A binder for this site had to cover exposed aliphatic and aromatic side chains, spread across several helices and a terminal loop, while accommodating the acidic and basic groups scattered among them. The target was a Bacillaceae protein containing a sporulation initiation phosphotransferase B C-terminal domain.

Target sequence: MREWNVIEVLRHARHDWLNRLQLIKGYIALGNLEKVDEIMNEIIHAAEQESKLSNLTLSKFVSLLLTFNWEQHSFVLHYEVSSPRKLTNFNDEKIFQWFSNLFQIIDDYADPIVQNDLYIEMNLEEDVLCFFIKFYGIIKETEAIKQFLHKQTPSFSINSVNINPEALSFEIKIHGE

The starting design was a 63-residue minibinder with two helices facing the target.

Starting sequence: MTLRERLIRLFERQLERAFEAFAALAAADGRRVTRSDAEAFRRVAEEDYKVFSRILGREFPDF

Modelled complex:
Amino acid sequence: MREWNVIEVLRHARHDWLNRLQLIKGYIALGNLEKVDEIMNEIIHAAEQESKLSNLTLSKFVSLLLTFNWEQHSFVLHYEVSSPRKLTNFNDEKIFQWFSNLFQIIDDYADPIVQNDLYIEMNLEEDVLCFFIKFYGIIKETEAIKQFLHKQTPSFSINSVNINPEALSFEIKIHGE
Amino acid sequence: MTLRERLIRLFERQLERAFEAFAALAAADGRRVTRSDAEAFRRVAEEDYKVFSRILGREFPDF
């Protein structure tokens, strides 16, 4: 994981809002105000999810998610946090490593020529973390991803796996210690 | 709210996101945000706000 100083973090924030401003300016010039509203609402929604994520006590996991889109990957990460709360009975290092490995295997096998998106919905409860994960795009090789998802990890249970060359979905539950 | 006001709020949210992200990164490394970090953030954020305000005044129509 790369070290980030405060100036580098602000540089990414500046780049992000300048890019969004140019996109909005373009749609204003086209007279498509509905699209402008959509873009602005998406930015607000993403910012809300990042704020909810930052309130978690899983610092390594949070850091992984917050910085993921700042670097080049085969896909864009999206997340939604339901019921944000401080989490004290979970192993941050194990969660961080599992998701790091998941992102790496998807990064390796997603086709970088198309727009790929990975959505993570988090339902955070006192005793169990539930993640609903959906990928849309093109997967060049599904077998490696299947093999990763079938690996046994104590306290992690993976269910409802569906995978084909254009989509992946599954649920993972992580129980507290 | 006008378009300008909405864009200002988005910019302010981007600054909040950046600070929260930095705090989370520090926490992942077993550190807390220092006074020096907060001061550097404030200084750069103020410069970015000035640039942003100039762009808004020149390049975006009022609704």

Each candidate carried one new edit to the incumbent, the best design up to that point. All structures and all changes in binding were predictions, not measurements.

## Candidate 1: E20D

With E20D, predicted binding was essentially unchanged. Glu20, in the binder's first helix, only grazed the target's Ser51 and Ser54, and the shorter aspartate made no lasting contact. There was apparently little to lose here, and the starting design remained the incumbent.

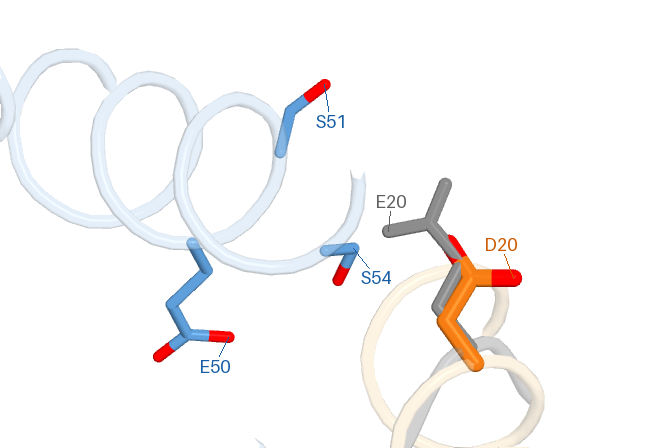
The E20D edit near target Glu50, Ser51 and Ser54, with the old side chain in gray, the new one in orange and target residues in blue. In every panel, a dashed line is a polar contact in that particular model; the text counts only contacts that most of the models share.

## Candidate 2: D37E

D37E, in the second helix, also left predicted binding about the same. Both acids merely brushed the target's Val6, which offered no partner for their charge. Elsewhere, binder Ala28 gained contact with target Met1, while binder Leu25 lost target Ser63. The edit was not kept.

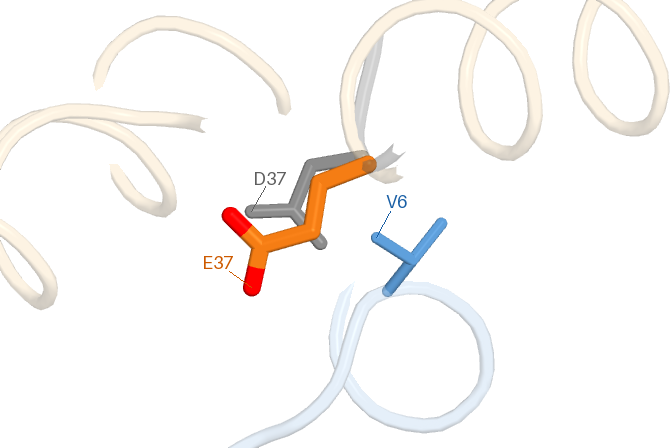
The D37E edit beside target Val6.

## Candidate 3: F11M

Predicted binding held steady with F11M. Methionine lay against the target's Trp17 as phenylalanine had, suggesting that a flexible nonpolar chain could stand in for the ring at this first-helix position. Binder Phe52 traded target Leu21 for Leu18, and binder Phe60 picked up target Ile24. The incumbent retained Phe11.

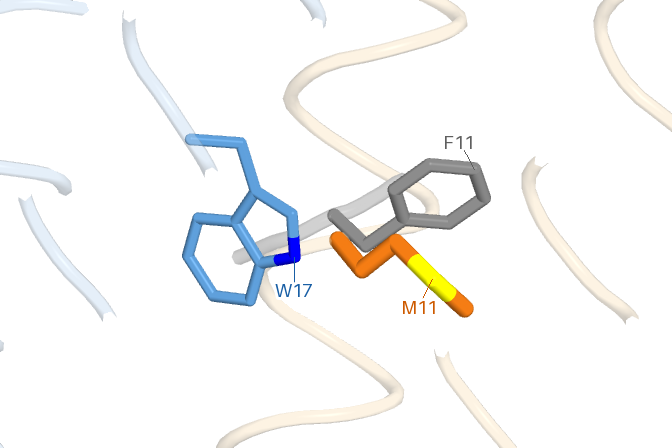
The F11M edit beside target Trp17.

## Candidate 4: D29H

D29H was predicted to boost binding. Asp29, at the end of the binder's first helix, had held its negative charge close to the target's Glu3. Histidine instead packed against target Met1 and Glu3 and formed a hydrogen bond to the Met1 backbone. Relief of repulsion and the new contacts probably both helped. This candidate became the incumbent.

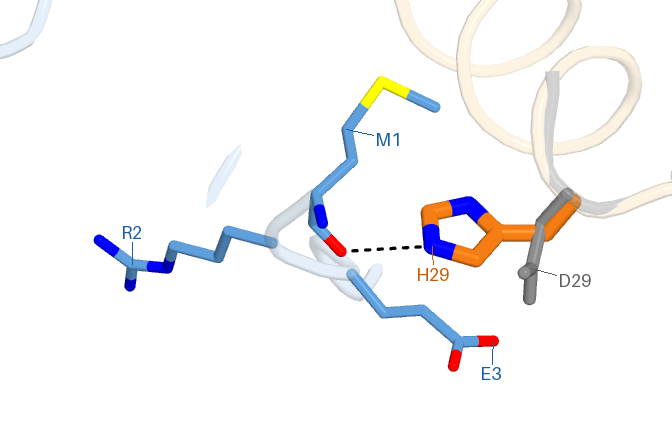
The D29H edit with target Met1, Arg2 and Glu3.

## Candidate 5: R31H

R31H was predicted to impair binding severely. From the loop between the binder's helices, Arg31 had formed a salt bridge with the target's Glu3. Histidine, shorter and mostly uncharged at neutral pH, hardly reached that residue. The lost ion pair was the likely cause, and Arg31 stayed.

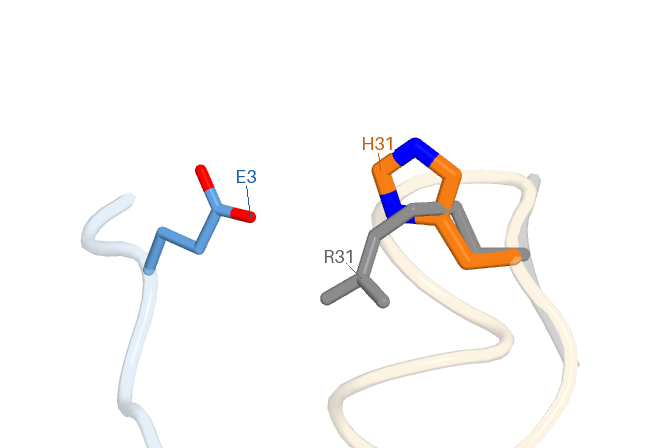
The R31H edit beside target Glu3.

## Candidate 6: L25I

Predicted binding was improved by L25I. Leu25, in the first helix, had rested against the target's Trp4, Ser63, Thr67 and Trp70. Isoleucine kept all but Ser63, and binder Arg13 lost contact with target Ala47. These losses did not explain the gain, although the β-branched shape may have fitted the tryptophans and threonine better. The new incumbent carried both D29H and L25I.

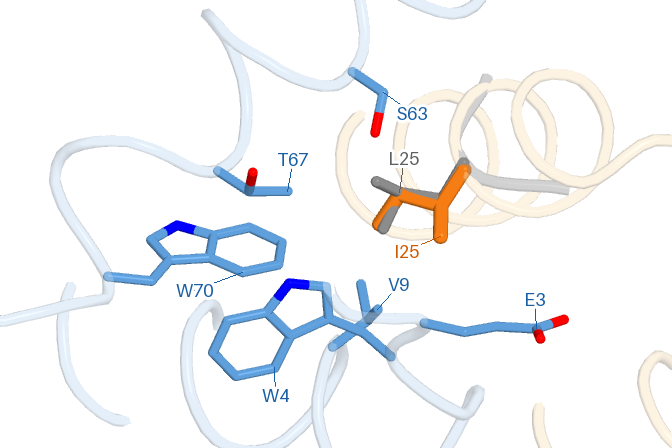
The L25I edit among target Glu3, Trp4, Val9, Ser63, Thr67 and Trp70.

## Candidate 7: F22L

F22L made no appreciable difference to predicted binding. The first-helix phenylalanine had covered the target's Asn5, Val6 and Val9, whereas leucine held only Val6, which binder Asp37 now also contacted. A smaller hydrocarbon seemed sufficient, but with no advantage it was not adopted.

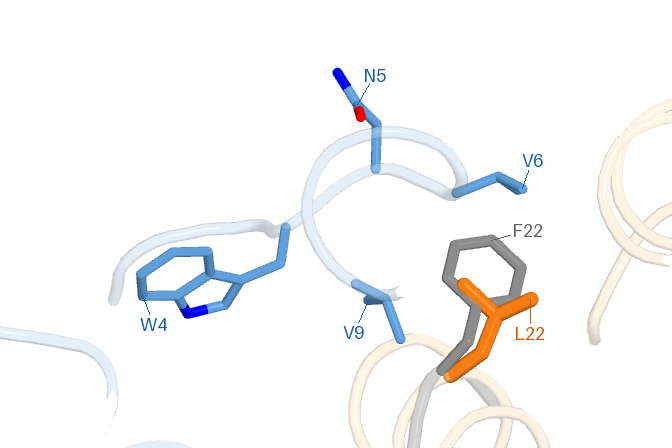
The F22L edit with target Trp4, Asn5, Val6 and Val9.

## Candidate 8: F22N

With F22N, predicted binding was sharply reduced. Asparagine still met the target's Val6 and Val9 but lost Asn5, and the binder's distant Pro61 and Phe63 lost target Ile28 and Leu33. Since leucine had been tolerated with fewer contacts, polarity was the likelier fault: an amide pressed against valines gives up water without gaining hydrogen bonds. Phe22 was retained.

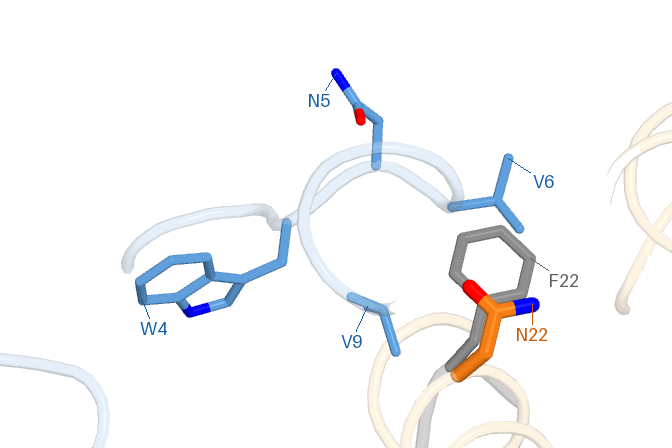
The F22N edit with target Trp4, Asn5, Val6 and Val9.

## Candidate 9: A24S

A24S had little effect on predicted binding. Ala24, in the first helix, skimmed the target's Ser59, Val62, Ser63 and Leu66, and serine added only a faint contact with target Ser54. The hydroxyl evidently found room but no firm partner, and the incumbent stood.

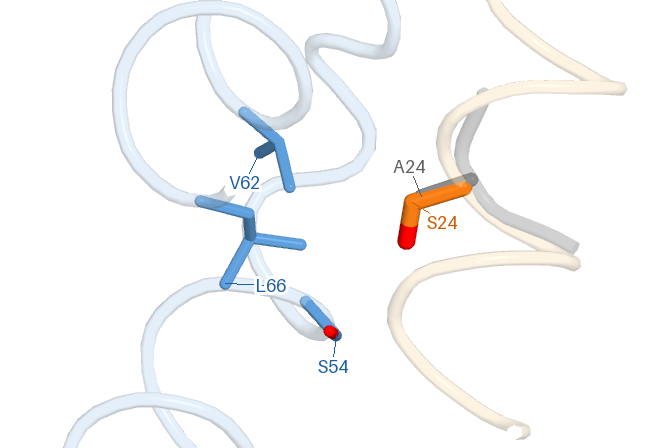
The A24S edit near target Ser54, Val62 and Leu66.

## Candidate 10: A28N

A28N was predicted to diminish binding greatly. Late in the first helix, Ala28 had nestled against the target's Ser59 and Lys60. Asparagine kept Lys60 but exchanged Ser59 for target Met1 and Ser63. Binder His29 lost target Met1, and binder Arg17 lost target Ala47. The larger amide may have crowded a space suited to a methyl group, displacing its neighbor. Alanine stayed.

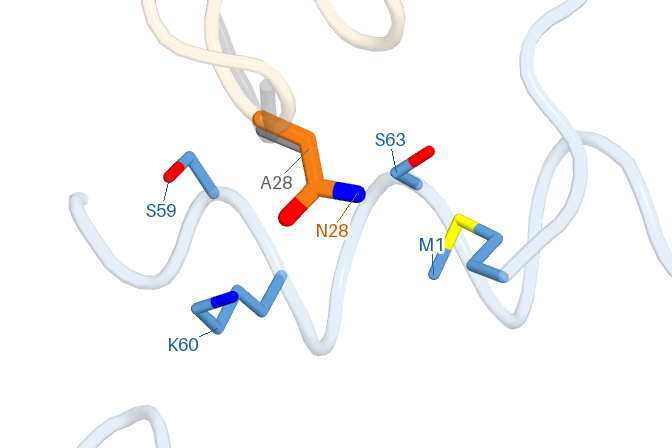
The A28N edit among target Met1, Ser59, Lys60 and Ser63.

## Candidate 11: F52E

Predicted binding was roughly unchanged after F52E. Phe52, in the second helix, had packed against the target's Trp17 and Leu21. Glutamate gave up Leu21 but stayed against Trp17, hydrogen-bonded to it, and formed a salt bridge with target Arg14. Among other shifts, binder Asp48 lost its own bridge to Arg14, so the ion pair had simply changed hands. Gains and losses appeared to cancel, and the edit was set aside.

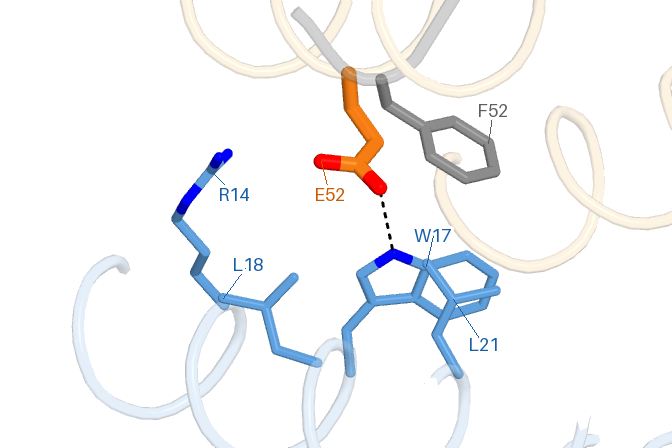
The F52E edit with target Arg14, Trp17, Leu18 and Leu21.

## Candidate 12: F60D

F60D was predicted to impair binding. Phe60, in the binder's C-terminal tail, had lain across the target's Leu21, Lys25 and Ile28, while aspartate kept no stable contact. Binder Glu59 also lost its salt bridge with target Lys25, and binder Pro61 left target Ile28. A short acid probably could not replace the ring's nonpolar surface, even near a lysine. The incumbent was retained.

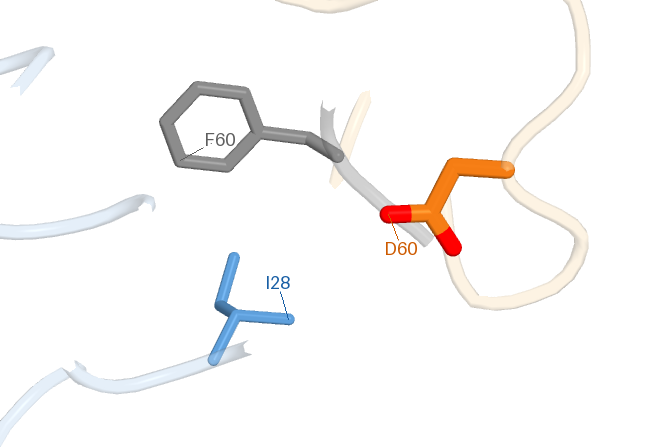
The F60D edit near target Ile28, with the old binder superimposed on the new pose.

## Candidate 13: L10V

Predicted binding was reduced by L10V. From the first helix, Leu10 had spanned the target's Trp17, Met40, Ile43 and Ile44, but valine reached only the isoleucines. Surrounding contacts rearranged too, with binder Leu7 moving from target Leu21 to Ile24. The shorter side chain presumably underfilled this hydrophobic patch, and leucine was kept.

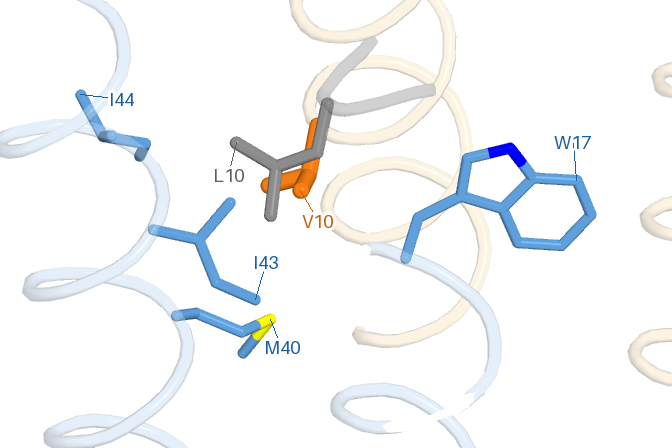
The L10V edit among target Trp17, Met40, Ile43 and Ile44.

## Candidate 14: P61F

P61F was predicted to diminish binding. Pro61 had rested on the target's Ile28, whereas phenylalanine, despite its size, found no consistent partner. Binder Phe63 also lost target Leu33, and binder Leu7 lost target Leu21. Proline's restricted backbone may have helped hold the tail against the target. The edit was discarded.

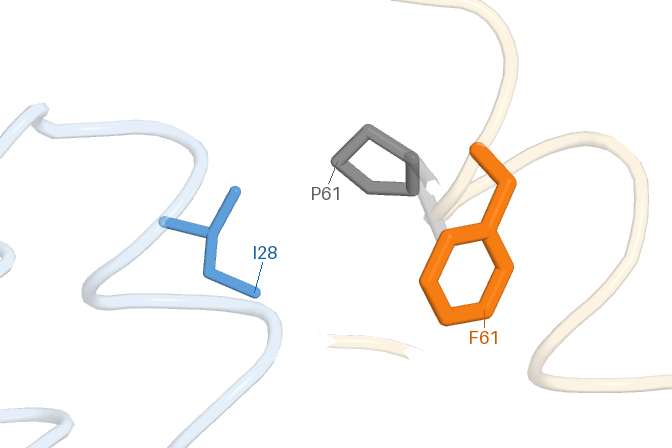
The P61F edit near target Ile28.

## Candidate 15: I25K

With I25K, predicted binding fell steeply. Lysine preserved the contacts with the target's Trp4 and Thr67 but exchanged Trp70 for Met1, and binder Ala28 lost target Ser59. The new charge formed no salt bridge, so it probably paid a desolvation cost in surroundings better suited to hydrocarbon. Ile25 remained.

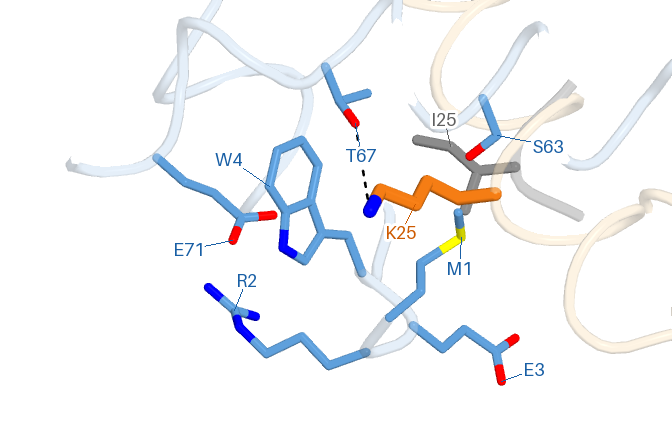
The I25K edit among target Met1, Arg2, Glu3, Trp4, Ser63, Thr67 and Glu71.

## Candidate 16: F60Y

Predicted binding was reduced with F60Y. Tyrosine kept the target's Lys25 and Ile28 but lost Leu21. Binder Leu7, Pro61 and Phe63 also lost target Leu21, Ile28 and Leu33, respectively. The added hydroxyl may have unseated the ring and loosened the tail. Together with the aspartate result, this suggested a preference for a wholly nonpolar side chain, and Phe60 stayed.

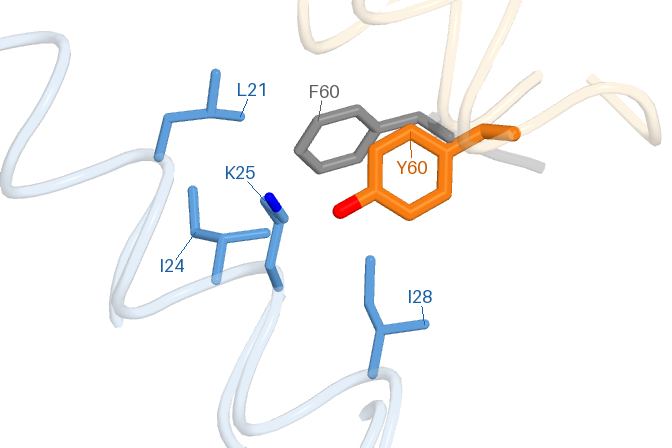
The F60Y edit with target Leu21, Ile24, Lys25 and Ile28.

## Candidate 17: P61L

P61L was predicted to impair binding. Like phenylalanine, leucine lost proline's contact with the target's Ile28 and made no dependable replacement, although binder Arg17 gained target Ala46. Both hydrophobic substitutes had now fallen short, pointing to proline's shape or rigidity as the useful property. The incumbent was unchanged.

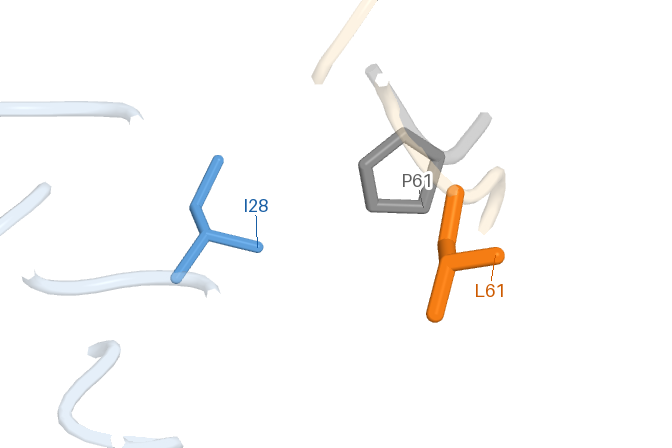
The P61L edit near target Ile28.

## Candidate 18: H29N

H29N was predicted to diminish binding. In the incumbent, His29 packed against the target's Met1 and Glu3, and asparagine retained only Glu3. Because asparagine is also neutral, histidine's earlier benefit probably went beyond removing a repulsive charge and included its reach to Met1. Histidine was kept.

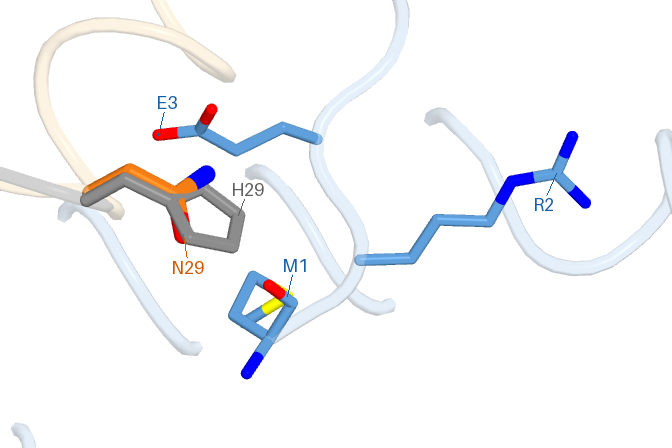
The H29N edit with target Met1, Arg2 and Glu3.

## Candidate 19: I25H

Predicted binding was reduced by I25H. Histidine packed against the target's Met1, Glu3 and Trp4 and made hydrogen bonds to target Ser63 and the backbone of Arg2 and Trp4. It nevertheless abandoned target Thr67 and Trp70. The polar bonds apparently did not repay the lost packing; lysine, too, had let go of Trp70. Isoleucine was retained.

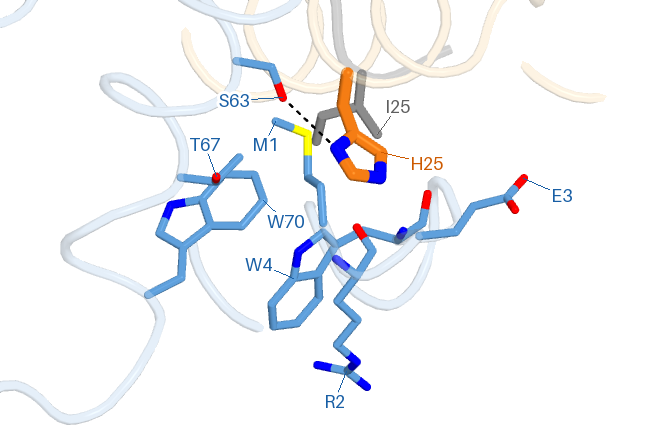
The I25H edit among target Met1, Arg2, Glu3, Trp4, Ser63, Thr67 and Trp70.

The best design overall was candidate 6, combining D29H and L25I. Its predicted binding was greatly improved over the start, and its interface was modelled with confidence.

Final sequence: MTLRERLIRLFERQLERAFEAFAAIAAAHGRRVTRSDAEAFRRVAEEDYKVFSRILGREFPDF

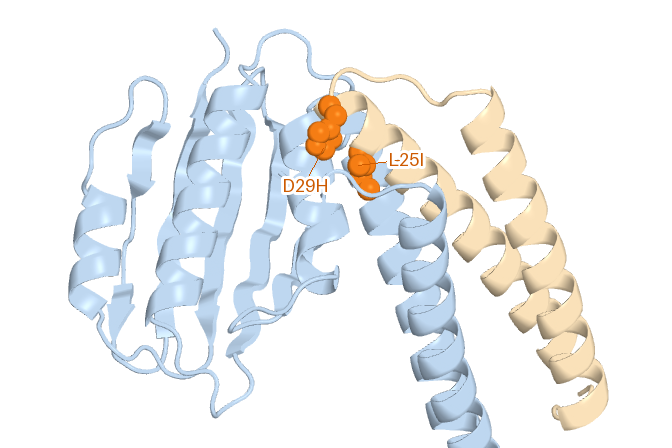
The final complex, with the target in pale blue, the binder in pale orange and the side chains that differ from the start as orange spheres.

The predictions favored a binder that gave each nonpolar patch a well-fitted hydrocarbon. At one end of the site, this meant isoleucine at binder position 25 against target Trp4, Thr67 and Trp70, phenylalanine or leucine at 22 against target Val6, and a small alanine at 28. Toward the other end, it meant the full reach of binder Leu10 across target Trp17, Met40, Ile43 and Ile44, with Phe60 and Pro61 seating the binder's tail around target Ile28. Near the target's N-terminus, the predictions favored binder Arg31 paired with target Glu3, and binder His29 against target Met1 and Glu3.

Binder positions 11, 20, 24, 37 and 52 tolerated the single alternative tried at each. The changes to avoid, by prediction, were polar or charged side chains at binder positions 22, 25 and 60, a bulkier amide at 28, an acid or amide at 29, a shorter residue at 10, and loss of Arg31 or Pro61.